Biochemist: The target is a DUF1573 domain-containing protein from Bacteroidota, possibly just one domain of it. The site spans strands, nearby loops and an N-terminal helix.

Target: MKKILTGLVLAVGFMASAQTISFDKTTVDYGKVEKGSEGHRYFTVTNTGDKPLVISNVKASCGCTTPEWDKTPILPGKSSKIKVGYNTNLVNPFKKLIEVFSNDPKANRSVIWIQGEVVETSK

Starting minibinder, 94 residues: DLIIIILIIFQIYIQRIIRRLRRRINRVIDRLARLQERRERNRGNGGGSRREREREEREEERLERELQRLRRQLEILQALAEILTIIIVILLLD

Co-folded model of the target and the binder:
């Protein structure tokens, strides 16, 4: 029993020592928006681990999507935002992949999505 | 002893599967990104046939579902690997 408890304490200590990326949402749905409307939306990223989390890159699958993020380390328990701009002058339904690269040893490449439909301005 | 050796071999095996799974996940993400880049280029060039666009939509949905499945499998395997590490550490301290 003492050996099991000792091993468990050491193993828990070892396993708990990692940075962990967590998203509030993995998909942000714009719904239907009018052409030329505000195209910025946010993902909240939280470090749920116990070491500093760094977002090293955010890569969009098209030029219609412009990501912005804070490159400074996100301390344990703290959050940061990834700002994503979609070009709402493109009248169409859309669903776009965004890759988020981080130093999370279990998820160094994460995928989030934006989706919606840009419709013509009502007349 | 023998139990510890068996568990270590099993952990090596699990880690090998985890690495293969991560590579497959990366390939699926690459396919999704390339498909979206291609669809964006085609939109700029007047698009394709309706049948072709529908095929591309179905392929994108399929890749999305595959990605979700693979990520769930990875989470399960990583949890198993953590539990196995705890067991091995306990036995090694014996």
């Amino acid at each position: 029993m003492k050996k099991i408890l000792t091993g468990l304490v050491l193993a828990v200590g070892f396993m708990a020592s990692a940075q962990t990326i967590s998203f509030d949402k993995t998909t942000v749905d714009y719904g239907k928006v009018e052409k030329g409307s505000e195209g910025h939306r946010y993902f909240t990223v939280t470090n749920t681990g116990d070491k500093p989390l760094v977002i090293s890159n955010v890569k969009a699958s098209c030029g219609c999507t412009t990501p912005e993020w804070d490159k400074t380390p996100i301390l344990p328990g703290k959050s940061s935002k990834i700002k994503v701009g979609y070009n709402t002058n493109l009248v169409n339904p859309f669903k776009k992949l965004i890759e988020v690269f981080s130093n999370d040893p279990k998820a160094n490449r994460s995928v989030i999505w934006i989706q919606g439909e840009v419709v013509e301005t009502s007349k | 002893d023998l139990i510890i050796i068996i568990l270590i071999i099993f952990q090596i095996y699990i880690q090998r599967i985890i690495r293969r799974l991560r590579r497959r996940i990366n390939r699926v993400i690459d396919r999704l990104a390339r498909l979206q880049e291609r669809r964006e280029r085609n939109r700029g060039n007047g698009g394709g046939s309706r049948r072709e666009r529908e095929r591309e939509e179905r392929e994108e949905e399929r890749l999305e579902r595959e990605l979700q499945r693979l990520r769930r499998q990875l989470e399960i395997l990583q949890a198993l690997a953590e539990i196995l590490t705890i067991i091995i550490v306990i036995l090694l301290l014996d």

How should I read the results?

Structural biologist: The structures and binding outcomes all come from a model, so experiments could disagree. The binder meets the site with two helices. Each step mutates the best design so far, the incumbent, and is compared with it.

Biochemist: What happens to predicted binding if we change the binder's Asp30 to Phe?

Structural biologist: It gets weaker. Asp30, in helix 1, forms a salt bridge with the target's Arg109, despite lying near its Glu99. Phe merely rests against Arg109. The pose shifts, and the binder's Arg22 and Asn26 lose backbone hydrogen bonds. The charge pair probably helps position this helix.

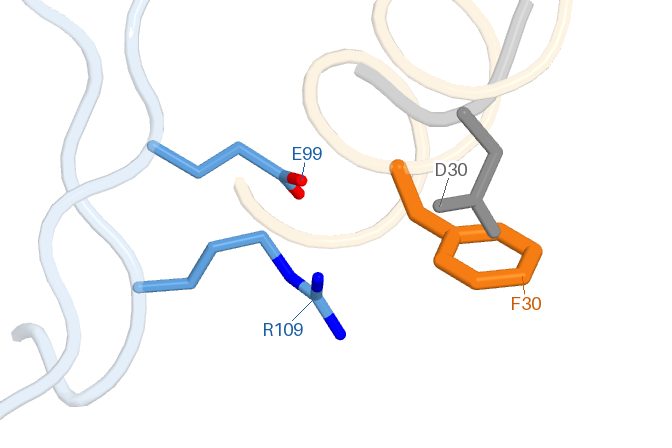
Asp30 to Phe near Glu99 and Arg109, with the old side chain gray, the new one orange and target residues blue. Dashes in these pictures mark polar contacts in a single prediction; the description keeps to bonds found in a majority of the models.

Biochemist: Is the variant with Ile29 to Leu, Glu64 to Tyr and Arg71 to Trp an upgrade or a downgrade?

Structural biologist: A large predicted downgrade, with no reliable placement of the binder. In the incumbent, Ile29 lies against the target's Glu99, Arg109 and Val111. On helix 2, Glu64 pairs with the target's Lys95 and touches its Trp113, while Arg71 only grazes Val111. I can't single out one mutation.

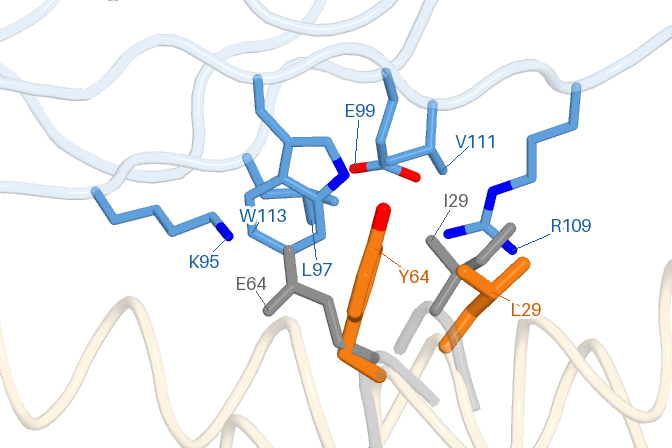
Ile29 to Leu and Glu64 to Tyr, overlaid on the earlier pose near the target's Lys95, Val111 and Trp113.

Biochemist: Is Gln78 to Tyr worse at binding than the incumbent?

Structural biologist: No, it's predicted to be better, and becomes the incumbent. This helix 2 position gives up a hydrogen bond to the backbone of the target's Lys106 but still packs against that residue. A broad ring may suit lysine's long hydrocarbon stem. The binder's Glu60 also gains contact with the target's Trp113.

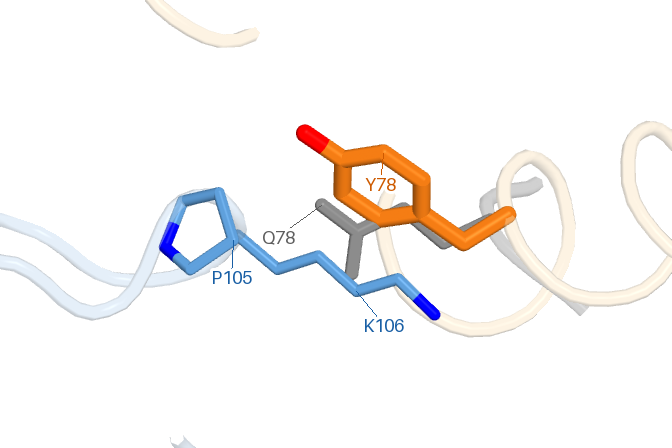
Gln78 to Tyr beside the target's Pro105 and Lys106.

Biochemist: Would Arg22 to Phe, Glu60 to Ile and Glu64 to Ile be a gain or a loss?

Structural biologist: A heavy predicted loss, and the pose becomes uncertain. Arg22 donates a hydrogen bond to the backbone of the target's Pro105, which Phe's side chain cannot. Both glutamates touch the target's Trp113, and Ile can't replace Glu64's salt bridge to Lys95. Any of these could matter.

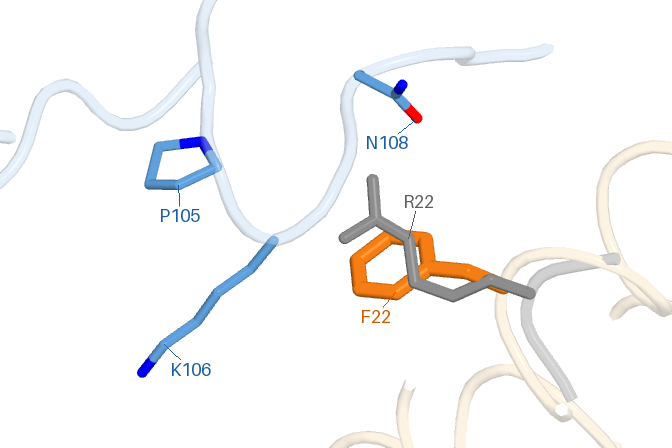
Arg22 to Phe near the target's Pro105, Lys106 and Asn108.

Biochemist: Does Arg22 to Lys with Asn26 to Phe reduce binding?

Structural biologist: Yes, in the model it does. Lys22 preserves the bond to the target's Pro105, but Phe26 trades a backbone hydrogen bond with the target's Arg109 for simple packing. I suspect that trade, though it isn't tested alone.

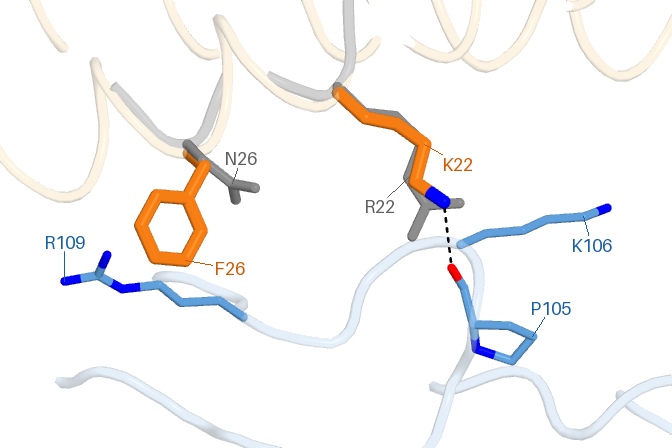
Arg22 to Lys and Asn26 to Phe by the target's Pro105 and Arg109, with the old binder overlaid on the new pose.

Biochemist: True or false: Gln68 to Arg makes a weaker binder.

Structural biologist: False; predicted binding barely shifts. Neither side chain at this helix 2 position holds a lasting contact with the target, so the incumbent stays.

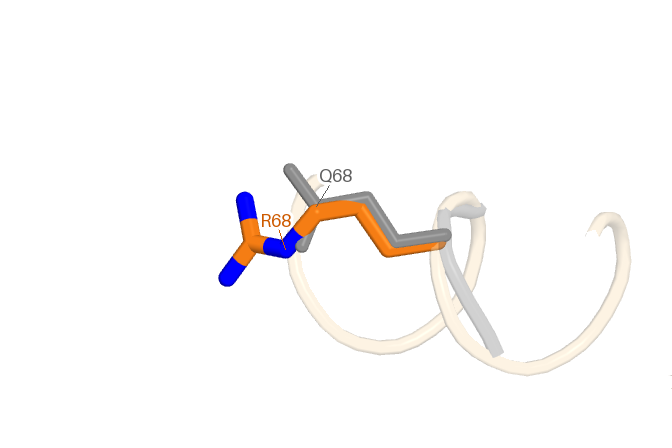
Gln68 to Arg, with no target residue near enough to show.

Biochemist: What happens if we go with Arg22 to Lys, Leu67 to Tyr and Gln68 to Tyr?

Structural biologist: Predicted binding improves, and all three are carried forward. Lys22 again holds the target's Pro105. Tyr67 packs against the target's Val111 as Leu did, but adds a hydrogen bond to its backbone. Tyr68 brushes the target's Thr26, Val111 and Trp113. Tyrosine's combination of ring and hydroxyl plausibly suits this exposed strand, though the credit belongs to the set.

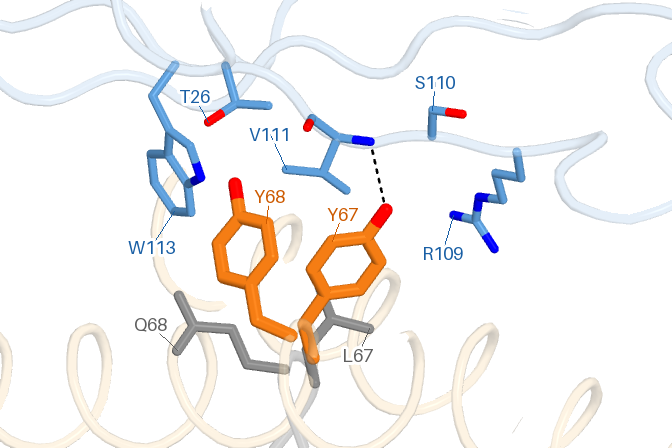
Leu67 to Tyr and Gln68 to Tyr near the target's Thr26, Val111 and Trp113.

Biochemist: Upgrade or downgrade: Ile29 to Val, Glu37 to Ile and Glu82 to Pro?

Structural biologist: A predicted downgrade. Val29 keeps Ile's packing partners, and position 37 only skims the target's Ser61 either way. Pro82 gives up a salt bridge to the target's Lys106 and contact with its Met15. Proline also tends to distort helices, which may contribute.

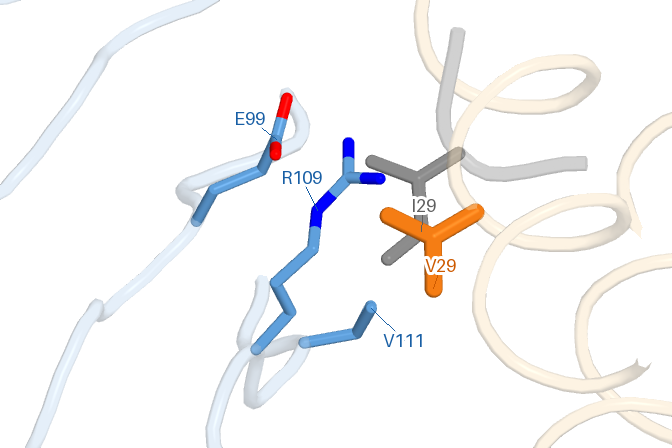
Ile29 to Val against the target's Glu99, Arg109 and Val111.

Biochemist: Is the variant with Asp30 to Tyr, Glu60 to Gly and Leu93 to Ile worse than the incumbent?

Structural biologist: Yes, it's predicted to be much worse. Tyr30 forfeits the salt bridge to the target's Arg109, Gly60 lets go of its Trp113, and Ile93 leaves its Thr6. That echoes the earlier ring at position 30, but three contacts fail together.

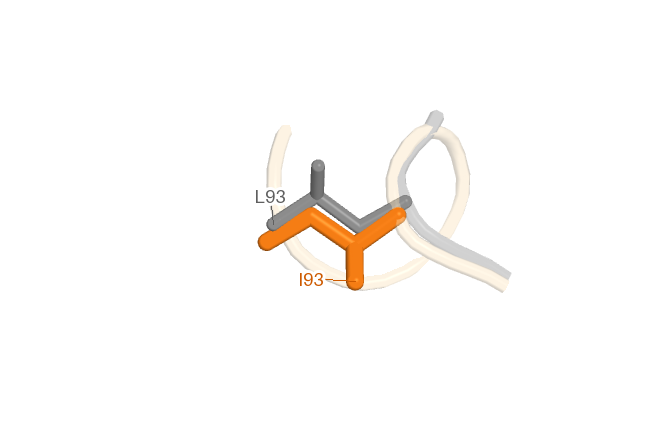
Leu93 to Ile, with the old binder overlaid on the new pose and no target residue close enough to draw.

Biochemist: Would Gln36 to Glu with Tyr78 to Trp be a gain or a loss?

Structural biologist: Neither, by prediction, so we keep the incumbent. Gln36, in helix 1, hydrogen-bonds to the target's Ser61 and the backbones of its Lys95 and Leu97. Glu loses the Lys95 bond but gains a salt bridge to neighbouring Lys96. Trp78 adds contact with the target's Pro105, while the binder's Glu82 loses its salt bridge. These changes may cancel.

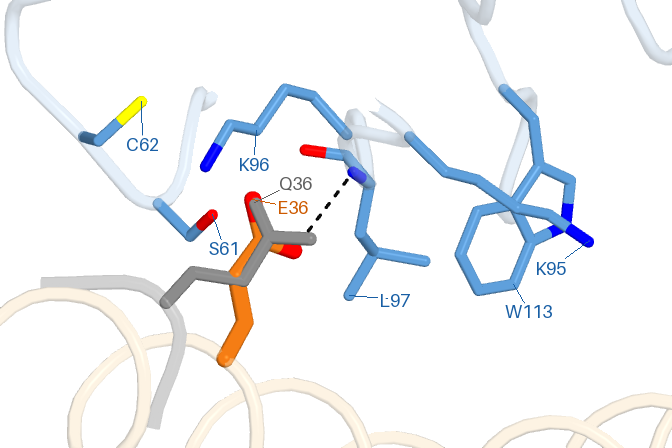
Gln36 to Glu among the target's Ser61, Lys95, Lys96 and Leu97.

Biochemist: Do Leu32 to Trp, Gln36 to His and Glu64 to Gln reduce binding?

Structural biologist: Yes, sharply in the prediction, which finds no dependable pose. Leu32 sits against the target's Trp113, where a bulkier residue might not fit. His may not reproduce Gln36's hydrogen bonds, and Gln64 lacks the charge to pair with the target's Lys95. Their effects can't be separated.

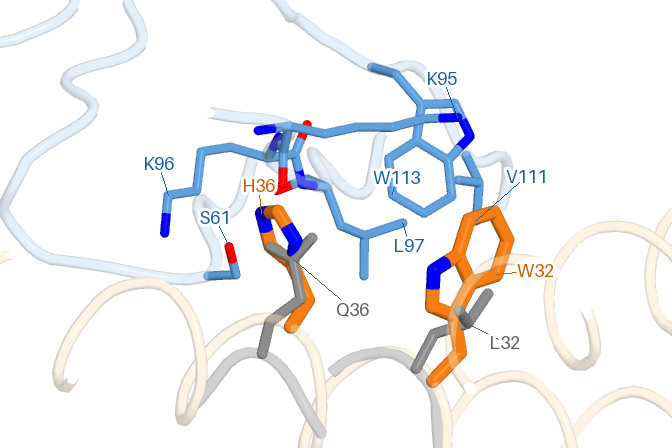
Gln36 to His and Leu32 to Trp, overlaid on the earlier pose near the target's Ser61, Leu97 and Trp113.

Biochemist: True or false: Glu40 to Gly with Tyr67 to Ser weakens binding.

Structural biologist: True, the predicted drop is large. Gly40 loses both a salt bridge to the target's Lys96 and packing against its Cys62. Ser67 has a hydroxyl but is apparently too short to reach the target's Val111. Both helices lose a foothold.

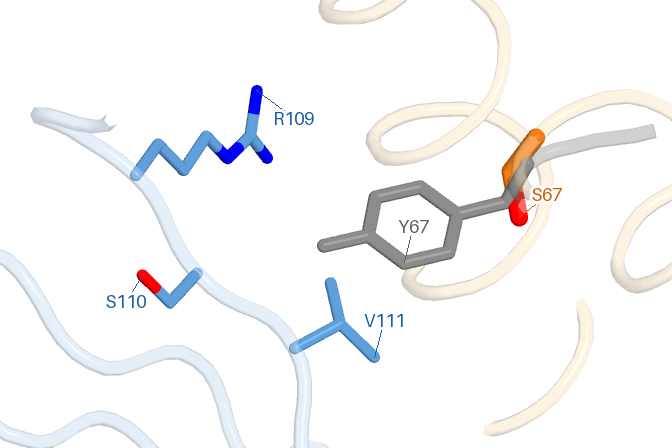
Tyr67 to Ser near the target's Arg109, Ser110 and Val111.

Biochemist: What happens with Asp1 to Ser and Glu40 to Asp?

Structural biologist: Predicted binding is roughly unchanged, and neither is kept. Position 1 stays off the interface. Asp40 loses the target's Cys62 but retains the salt bridge to its Lys96, suggesting that charge matters more than length here.

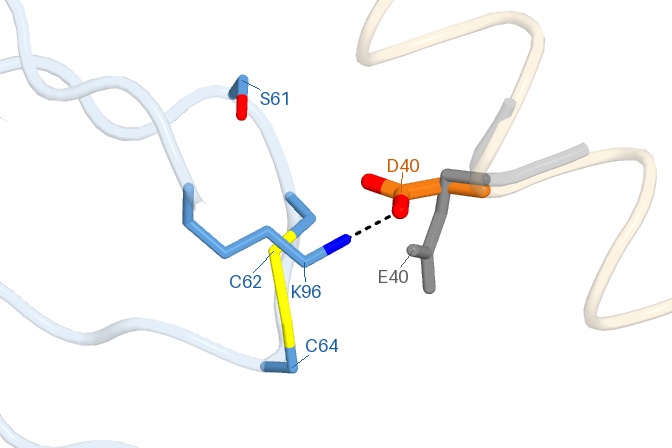
Glu40 to Asp near the target's Cys62 and Lys96.

Biochemist: Is Ala33 to Val with Tyr78 to Trp an upgrade or a downgrade?

Structural biologist: A predicted upgrade, giving a new incumbent. Val33, in helix 1, packs against the target's Glu99, which Ala hardly reached. Trp78 extends from the target's Lys106 to its Pro105 and Ala16. The pose shifts, and the binder's Tyr68 now hydrogen-bonds to the target's Thr26, though Glu82 loses its salt bridge. Fuller packing may explain the gain, but neither mutation is tested alone.

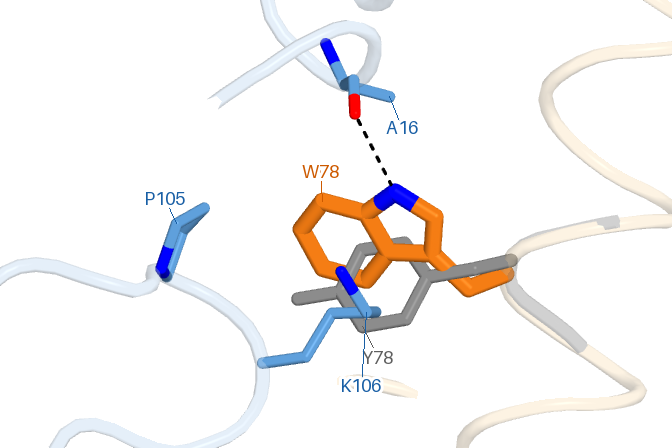
Tyr78 to Trp by the target's Ala16, Pro105 and Lys106, with the old binder overlaid on the new pose.

Biochemist: Is Leu93 to Ala worse than the incumbent?

Structural biologist: No, their predicted binding is comparable, and Leu stays. By now this end of helix 2 has no stable contact through residue 93, so trimming it probably costs little.

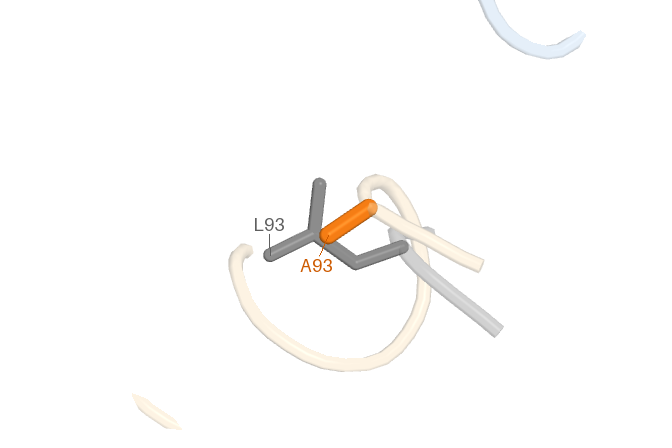
Leu93 to Ala, with no target residue within drawing range.

Biochemist: Would Arg43 to Asp be a gain or a loss?

Structural biologist: Neither is predicted, so Arg stays. Asp removes a positive charge from beside the target's Lys96 but makes no lasting contact itself. That repulsion seems unimportant.

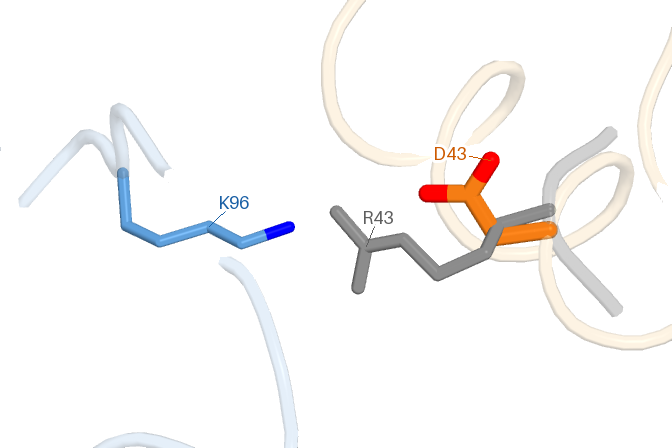
Arg43 to Asp near the target's Lys96.

Biochemist: Do Asp30 to Trp, Gln36 to Thr and Glu82 to Ile reduce binding?

Structural biologist: Yes, severely in the model. Trp30 replaces the salt bridge to the target's Arg109 with packing. The shorter Thr36 touches the target's Ser61 but loses all of Gln's hydrogen bonds, and Ile82 scarcely reaches its Ala16. The lost polar contacts are the likeliest cause.

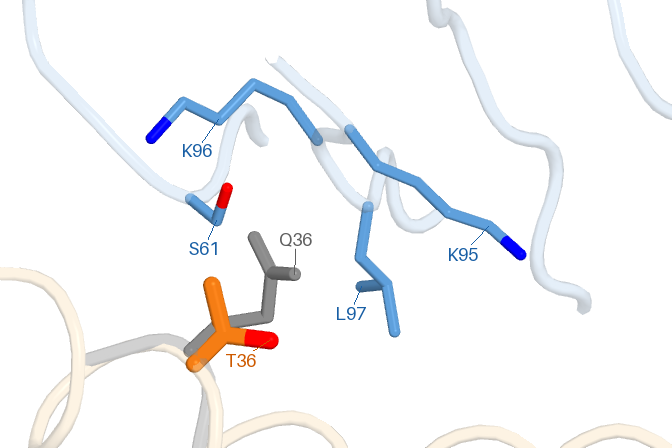
Gln36 to Thr near the target's Ser61, Lys95, Lys96 and Leu97.

Biochemist: Which design comes out best overall?

Structural biologist: The one carrying Lys22, Val33, Tyr67, Tyr68 and Trp78. It is predicted to bind far better than the start, with a confidently modelled interface.

Final design: DLIIIILIIFQIYIQRIIRRLKRRINRVIDRLVRLQERRERNRGNGGGSRREREREEREEERLEREYYRLRRQLEILWALAEILTIIIVILLLD

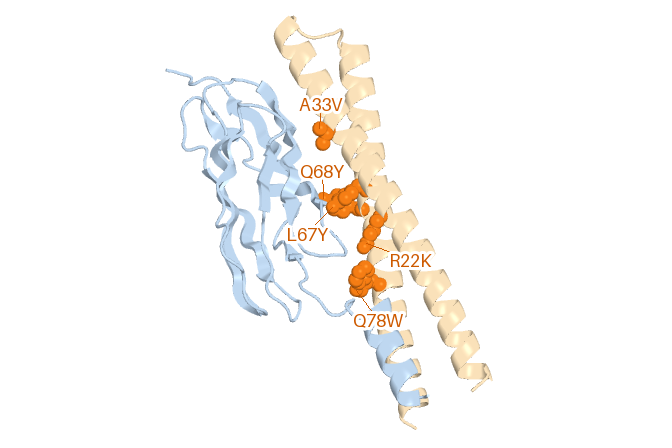
The final complex, with the target pale blue, the binder pale orange and side chains differing from the start as orange spheres.

Biochemist: So what does this target want from a binder?

Structural biologist: The predictions favor acidic residues at binder positions 30, 40 and 64, facing the target's Arg109, Lys96 and Lys95. They also favor hydrogen bonding from Lys or Arg at 22, Asn at 26 and Gln, or perhaps Glu, at 36.

For packing, they favor aliphatic residues at binder positions 29, 32 and 33, tyrosines at 67 and 68 over the target's Val111 and Trp113, and an aromatic at 78 against its Lys106. Much of this rests on combined mutations, with Tyr78 the only gain shown alone.

They argue against a ring at binder position 30 and, less certainly, against uncharged residues at 40 or 64, short ones at 36 or 67, and proline within helix 2. Added bulk looks most useful where it extends packing and leaves the main polar anchors intact.